The target was the lichenan-specific phosphotransferase enzyme IIB component from Lactobacillales.

Target sequence: MTKTIILACVGGLTTSMLVERINEVIHRDQLDYSFYSIGITGMNNLKNIDVLLLSPQLAYLEEKAKASLQVPVAVISDEDFELMRGEEVLRQAEVLMD

Starting antibody Fv, numbered sequentially along each chain: VH: QVQLVQSGAEVKKPGSSVKVSCKASGGTTSYLNISWVRQAPGQGLEYLGQIMLSKGKIKYNEKFKGRVTITADKSTSTAYMELSSLRSEDTAVYYCARTGDGDDVDFTPIAYWGQGTMVTVSS VL: DVVMTQSPLSLPVTLGQPASISCRSSQSLVSSLGNNSLYWFQQRPGQSPRRLIYKASNRASGVPDRFSGSGSGTDFTLKISRVEAEDVGVYYCMQSVESPFTFGQGTKLEIK

All structures and binding outcomes described here were computed, not measured.

The binder with heavy-chain M52L and V105M was predicted to outbind the starting design. Heavy-chain V105, in CDR-H3, had rested against target R21, whereas the longer methionine also reached target E20 and E24. In CDR-H2, leucine only grazed target D29 and L31, against which methionine had packed. The wider CDR-H3 contact may have outweighed this loss, although the substitutions were not tested separately. This design became the template.

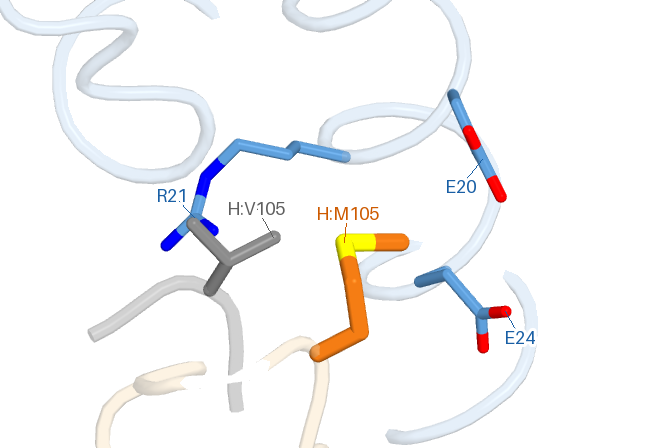
Heavy-chain V105M with target E20, R21 and E24, the old binder laid onto the new pose (old side chain gray, new orange, target residues blue). Each close-up shows one of several predicted models, with close polar atoms joined by dashes; a bond that most other predictions lack is treated as absent in the text.

When introduced into this template, heavy-chain Y31R and N33R severely impaired predicted binding. In CDR-H1, the tyrosine had lain against target V25, E87 and R91 and hydrogen-bonded to E94, while the asparagine had hydrogen-bonded to target D29. The variant could not be placed reliably on the target, so what either arginine did remained unknown.

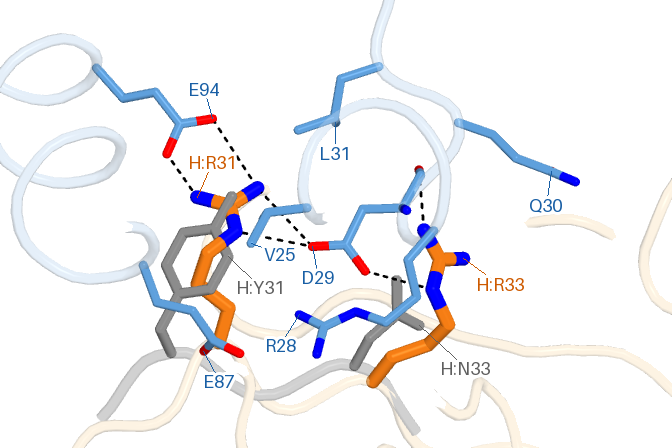
Heavy-chain Y31R and N33R with target V25, R28, D29, E87 and E94.

Seemingly, the heavy-chain S30E variant had a lower computed affinity than the template. This CDR-H1 serine had formed a hydrogen bond with target E88, but glutamate made only glancing contact with target E88 and R91. Replacing a hydrogen-bond donor with a carboxylate next to an acidic residue was the likely cost.

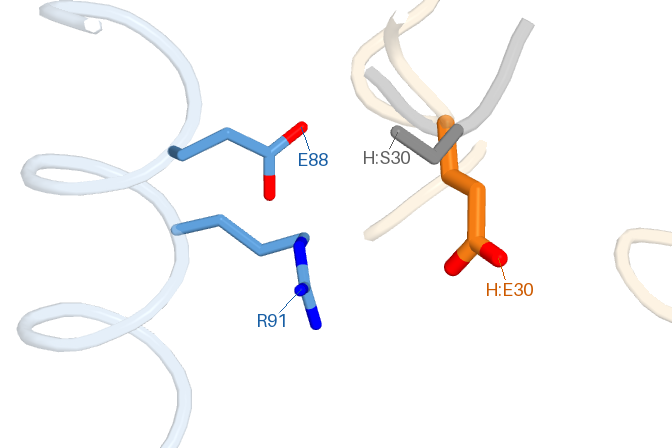
Heavy-chain S30E with target E88 and R91.

When heavy-chain F107H was modeled, the complex was destabilized. The CDR-H3 phenylalanine had spanned target R21, E24, V25 and R28 along one face of a helix, and histidine retained only the E24 contact. Charged residues have aliphatic stems that, together with a valine, can form a nonpolar bed, which the smaller, more polar imidazole probably covered less well.

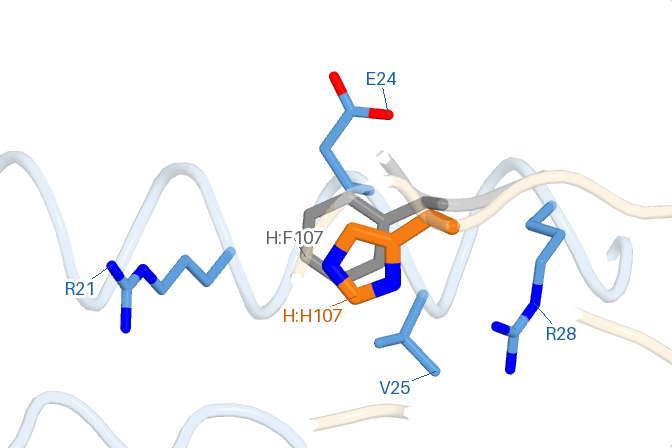
Heavy-chain F107H with target R21, E24, V25 and R28.

After heavy-chain Y31R and Q50W, the predicted affinity was lower. The arginine formed salt bridges with target D29 and E94, but it gave up the tyrosine's packing against target R91 and brought a positive charge near target R28. In CDR-H2, tryptophan exchanged a hydrogen bond to target Q30 for packing against D29 and Q30. Either substitution could have been responsible, though the milder loss suggested that heavy-chain N33R had contributed to the earlier, severe one.

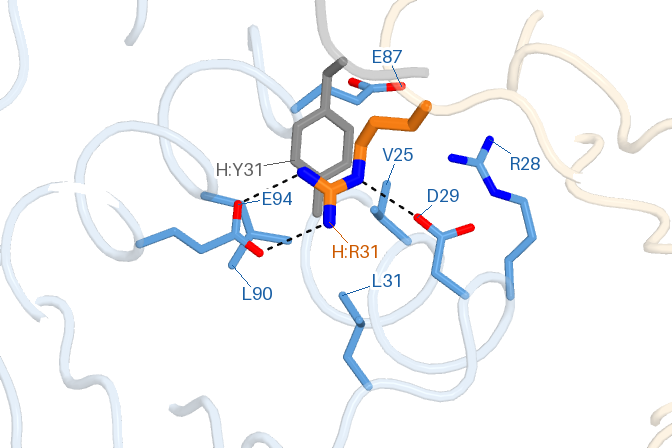
Heavy-chain Y31R with target V25, R28, D29, E87, L90 and E94.

The binder with heavy-chain T99G was expected to bind more tightly than the template, and it became the new template. Threonine, at the base of CDR-H3, had pressed against target R28, which glycine scarcely reached. Elsewhere, heavy-chain Q50 gained packing against target Q30, and heavy-chain M105 lost it against target E24. These contacts did not readily explain the gain; glycine may have given the loop more freedom to settle.

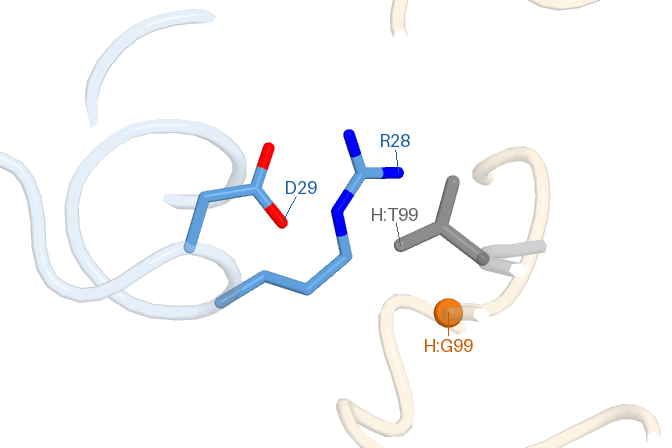
Heavy-chain T99G with target R28 and D29.

Introduced together, heavy-chain L52D and G102E greatly impaired modeled binding. The leucine had merely brushed target L31, while the CDR-H3 glycine had hydrogen-bonded through its backbone to target R21. No dependable pose emerged for the variant. An added acid beside an already acidic surface, or the loss of a backbone shape open to glycine, was plausible but unconfirmed.

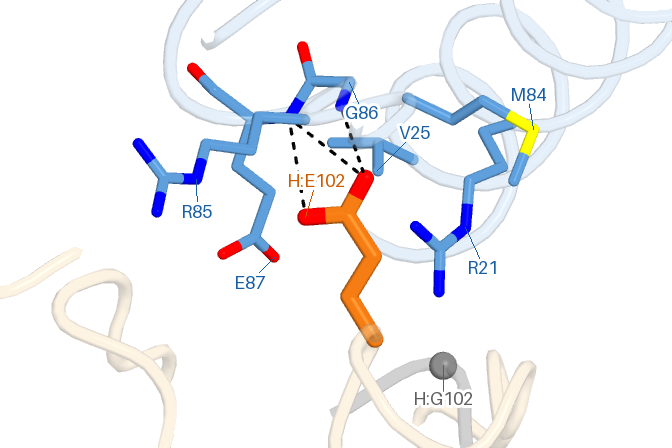
Heavy-chain G102E with target R21, V25, M84, R85, G86 and E87.

The predicted affinity of the variant with heavy-chain D101E and P109L, both in CDR-H3, appeared far below that of the template. Aspartate had lightly touched target R21 and R28, and glutamate found no consistent partner. Leucine made fuller contact with target R28 than proline had, but heavy-chain N33, Y47 and Q50 lost interactions with target D29 and Q30. Removing the rigid proline may have disturbed this neighboring patch, though its effect was not isolated.

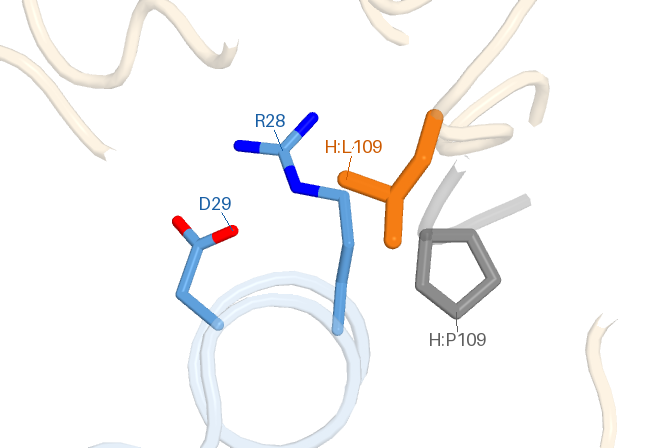
Heavy-chain P109L with target R28 and D29.

When heavy-chain K55Y and F107Y were modeled, the complex was less stable. The CDR-H2 lysine had packed against target E94 and formed a salt bridge with D98; its replacement lay against target D29, L31 and E94 but offered no charge. Heavy-chain Y107 touched the same residues as phenylalanine had, while heavy-chain Y31 lost its hydrogen bond to target E94 and its contact with L90. The added packing apparently did not repay these losses.

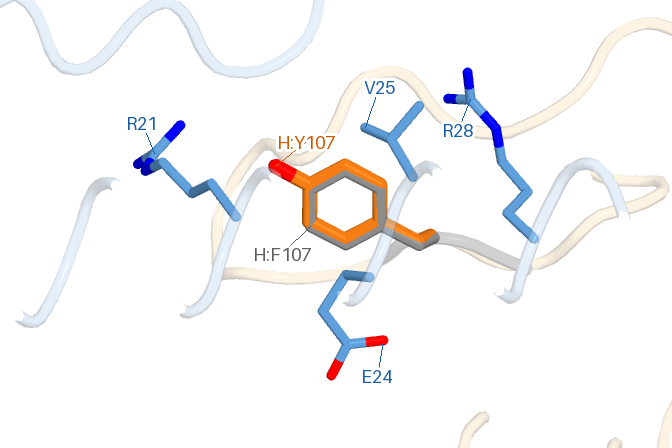
Heavy-chain F107Y with target R21, E24, V25 and R28.

After heavy-chain M105E and F107Y, the computed affinity fell. Glutamate traded methionine's packing against target E20 and R21 for a salt bridge with R21, and tyrosine again preserved the ring's contacts. The backbone hydrogen bond of heavy-chain G102 moved from target R21 to E87, and heavy-chain D101 came close to that same acidic residue. The loop may have become too negative, although a penalty from the tyrosine hydroxyl, shared with the preceding design, was also possible.

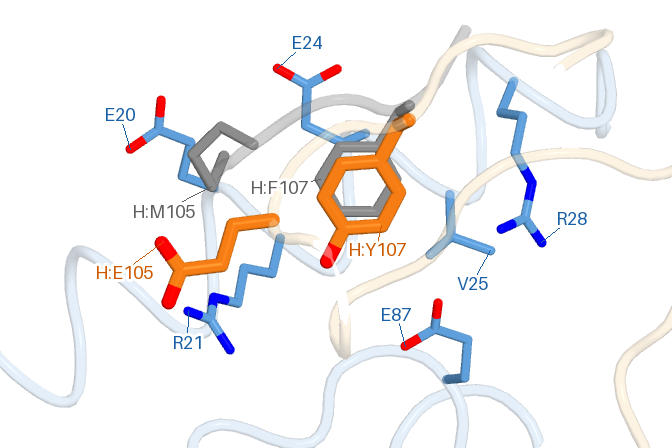
Heavy-chain M105E and F107Y with target E20, R21, E24, V25, R28 and E87.

The binder with heavy-chain S30I and light-chain S37Y outbound the template in the prediction. Isoleucine gave up serine's hydrogen bond to target E88, but nestled against target E87, E88 and R91 and bonded to E87 through its backbone. In CDR-L1, tyrosine replaced a hydrogen bond to target H27 with one to E24 and packed against both. Each larger side chain seemed to cover surface that serine could not, though neither could be credited alone. Both were carried into the template.

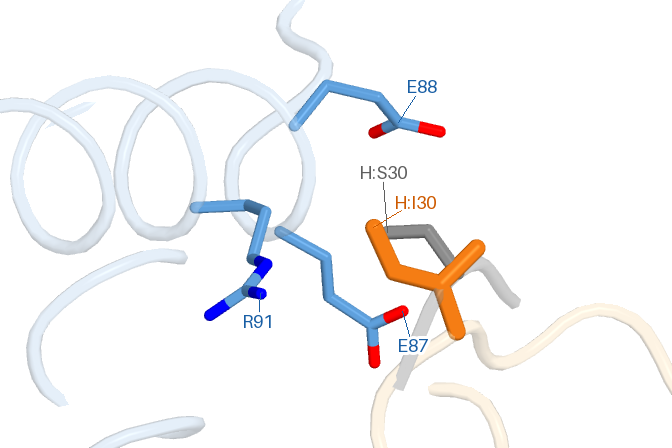
Heavy-chain S30I with target E87, E88 and R91.

Introduced alone into this template, heavy-chain Y31R weakened predicted binding. The tyrosine had been surrounded by target V25, L31, E87, L90, R91 and E94, with hydrogen bonds to E94 and the R91 backbone. Arginine formed salt bridges with target D29 and E94, yet packed only against V25 and E87 and again approached R28. The ion pairs apparently could not offset the lost aromatic fit and the nearby like charge.

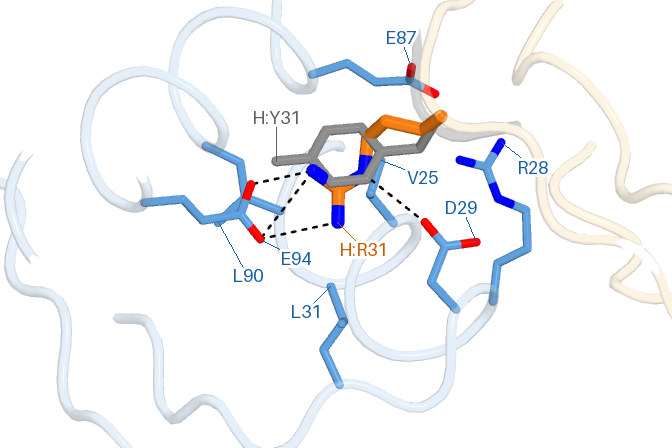
Heavy-chain Y31R with target V25, R28, D29, L31, E87, L90 and E94.

Seemingly, the variant with heavy-chain Y31Q and light-chain Y37L had a much lower modeled affinity than the template. Glutamine only skimmed target R28, D29 and E87, preserving none of the tyrosine's close packing or hydrogen bonds. Leucine still leaned on target H27 but no longer engaged E24. Each site probably benefited from having a broad ring and a hydrogen-bonding tip in one side chain.

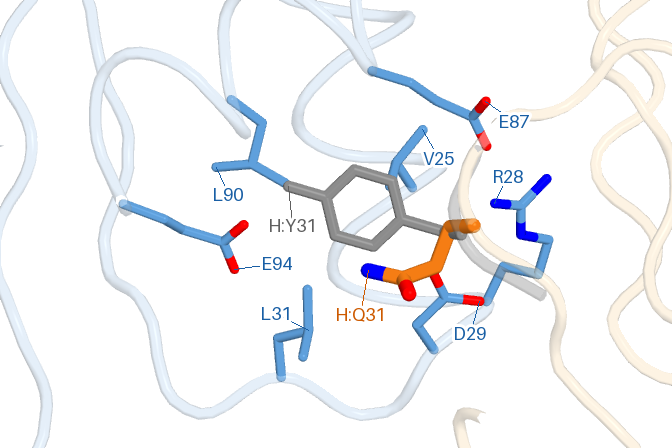
Heavy-chain Y31Q with target V25, R28, D29, L31, E87, L90 and E94.

When heavy-chain F107N and light-chain Y37R were modeled, the complex was strongly destabilized. Asparagine touched and hydrogen-bonded to target R28 but lost the ring's contacts with R21, E24 and V25, and heavy-chain G102 and M105 also lost interactions with that helix. Arginine stayed against target H27 and formed a salt bridge with E24. Given the earlier histidine result, the missing phenyl ring was the likelier cause.

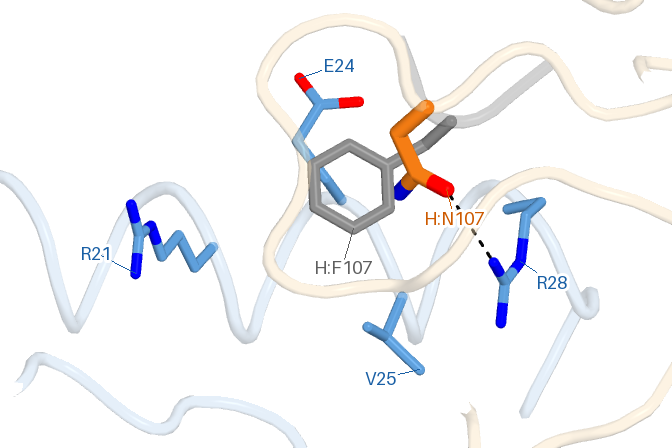
Heavy-chain F107N with target R21, E24, V25 and R28.

After heavy-chain Y31R and F107N, the expected affinity was far lower. Arginine formed salt bridges with target D29, E87 and E94 but remained near R28. Asparagine contacted target E24 and hydrogen-bonded to R28 without reaching R21 or V25. Because heavy-chain Y31R alone had cost less on the same template, losing the phenylalanine appeared to carry a penalty of its own.

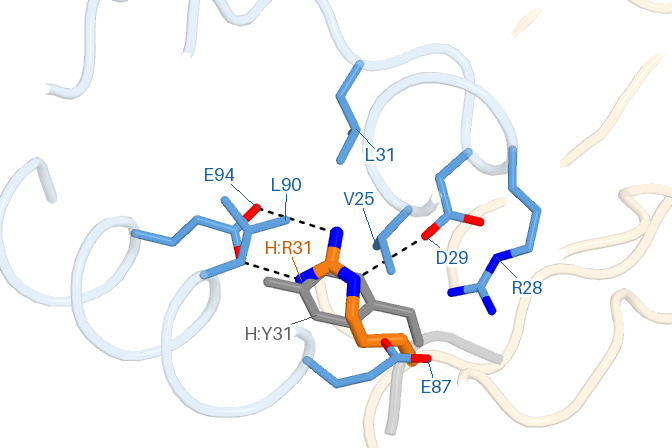
Heavy-chain Y31R with target V25, R28, D29, E87, L90 and E94.

The best design in the series carried heavy-chain S30I, M52L, T99G and V105M with light-chain S37Y. Its interface was modeled with confidence, and it was predicted to bind far better than the starting Fv.

Its sequence: VH: QVQLVQSGAEVKKPGSSVKVSCKASGGTTIYLNISWVRQAPGQGLEYLGQILLSKGKIKYNEKFKGRVTITADKSTSTAYMELSSLRSEDTAVYYCARGGDGDDMDFTPIAYWGQGTMVTVSS VL: DVVMTQSPLSLPVTLGQPASISCRSSQSLVSSLGNNYLYWFQQRPGQSPRRLIYKASNRASGVPDRFSGSGSGTDFTLKISRVEAEDVGVYYCMQSVESPFTFGQGTKLEIK

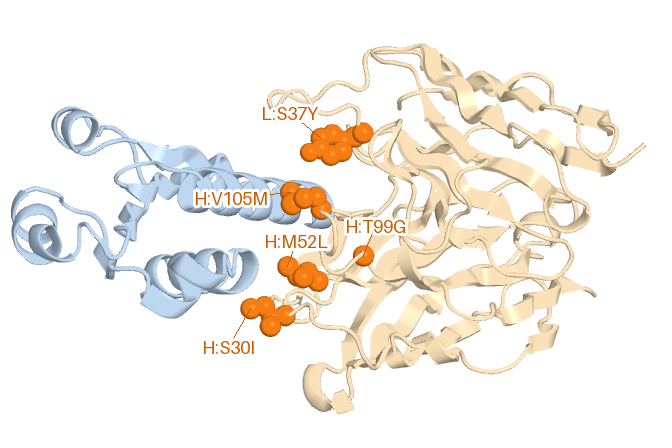
The whole final complex, with the target pale blue, the binder pale orange and the side chains that differ from the start as orange spheres.

Although this site was rich in charge, the predictions favored aromatic and aliphatic side chains laid across its helices. The clearest preferences were tyrosine at heavy-chain 31, between target V25 and the stretch from E87 to E94, and phenylalanine at heavy-chain 107, over target R21, E24, V25 and R28. Glycine was preferred to threonine at heavy-chain 99. On the evidence of paired substitutions, the predictions also favored isoleucine at heavy-chain 30 with tyrosine at light-chain 37, and methionine at heavy-chain 105 with leucine at 52. Polar partners completed the modeled interface: heavy-chain N33 for target D29, heavy-chain Q50 for target Q30, heavy-chain K55 for target E94, and light-chain N35 and K55 for target E24.

The predictions disfavored small polar replacements for the aromatic residues, an acid facing target E88, and an arginine beside target R28, even when it made salt bridges. Pairs that altered heavy-chain G102 or P109 also fared badly, so the safer choice was to preserve those CDR-H3 residues.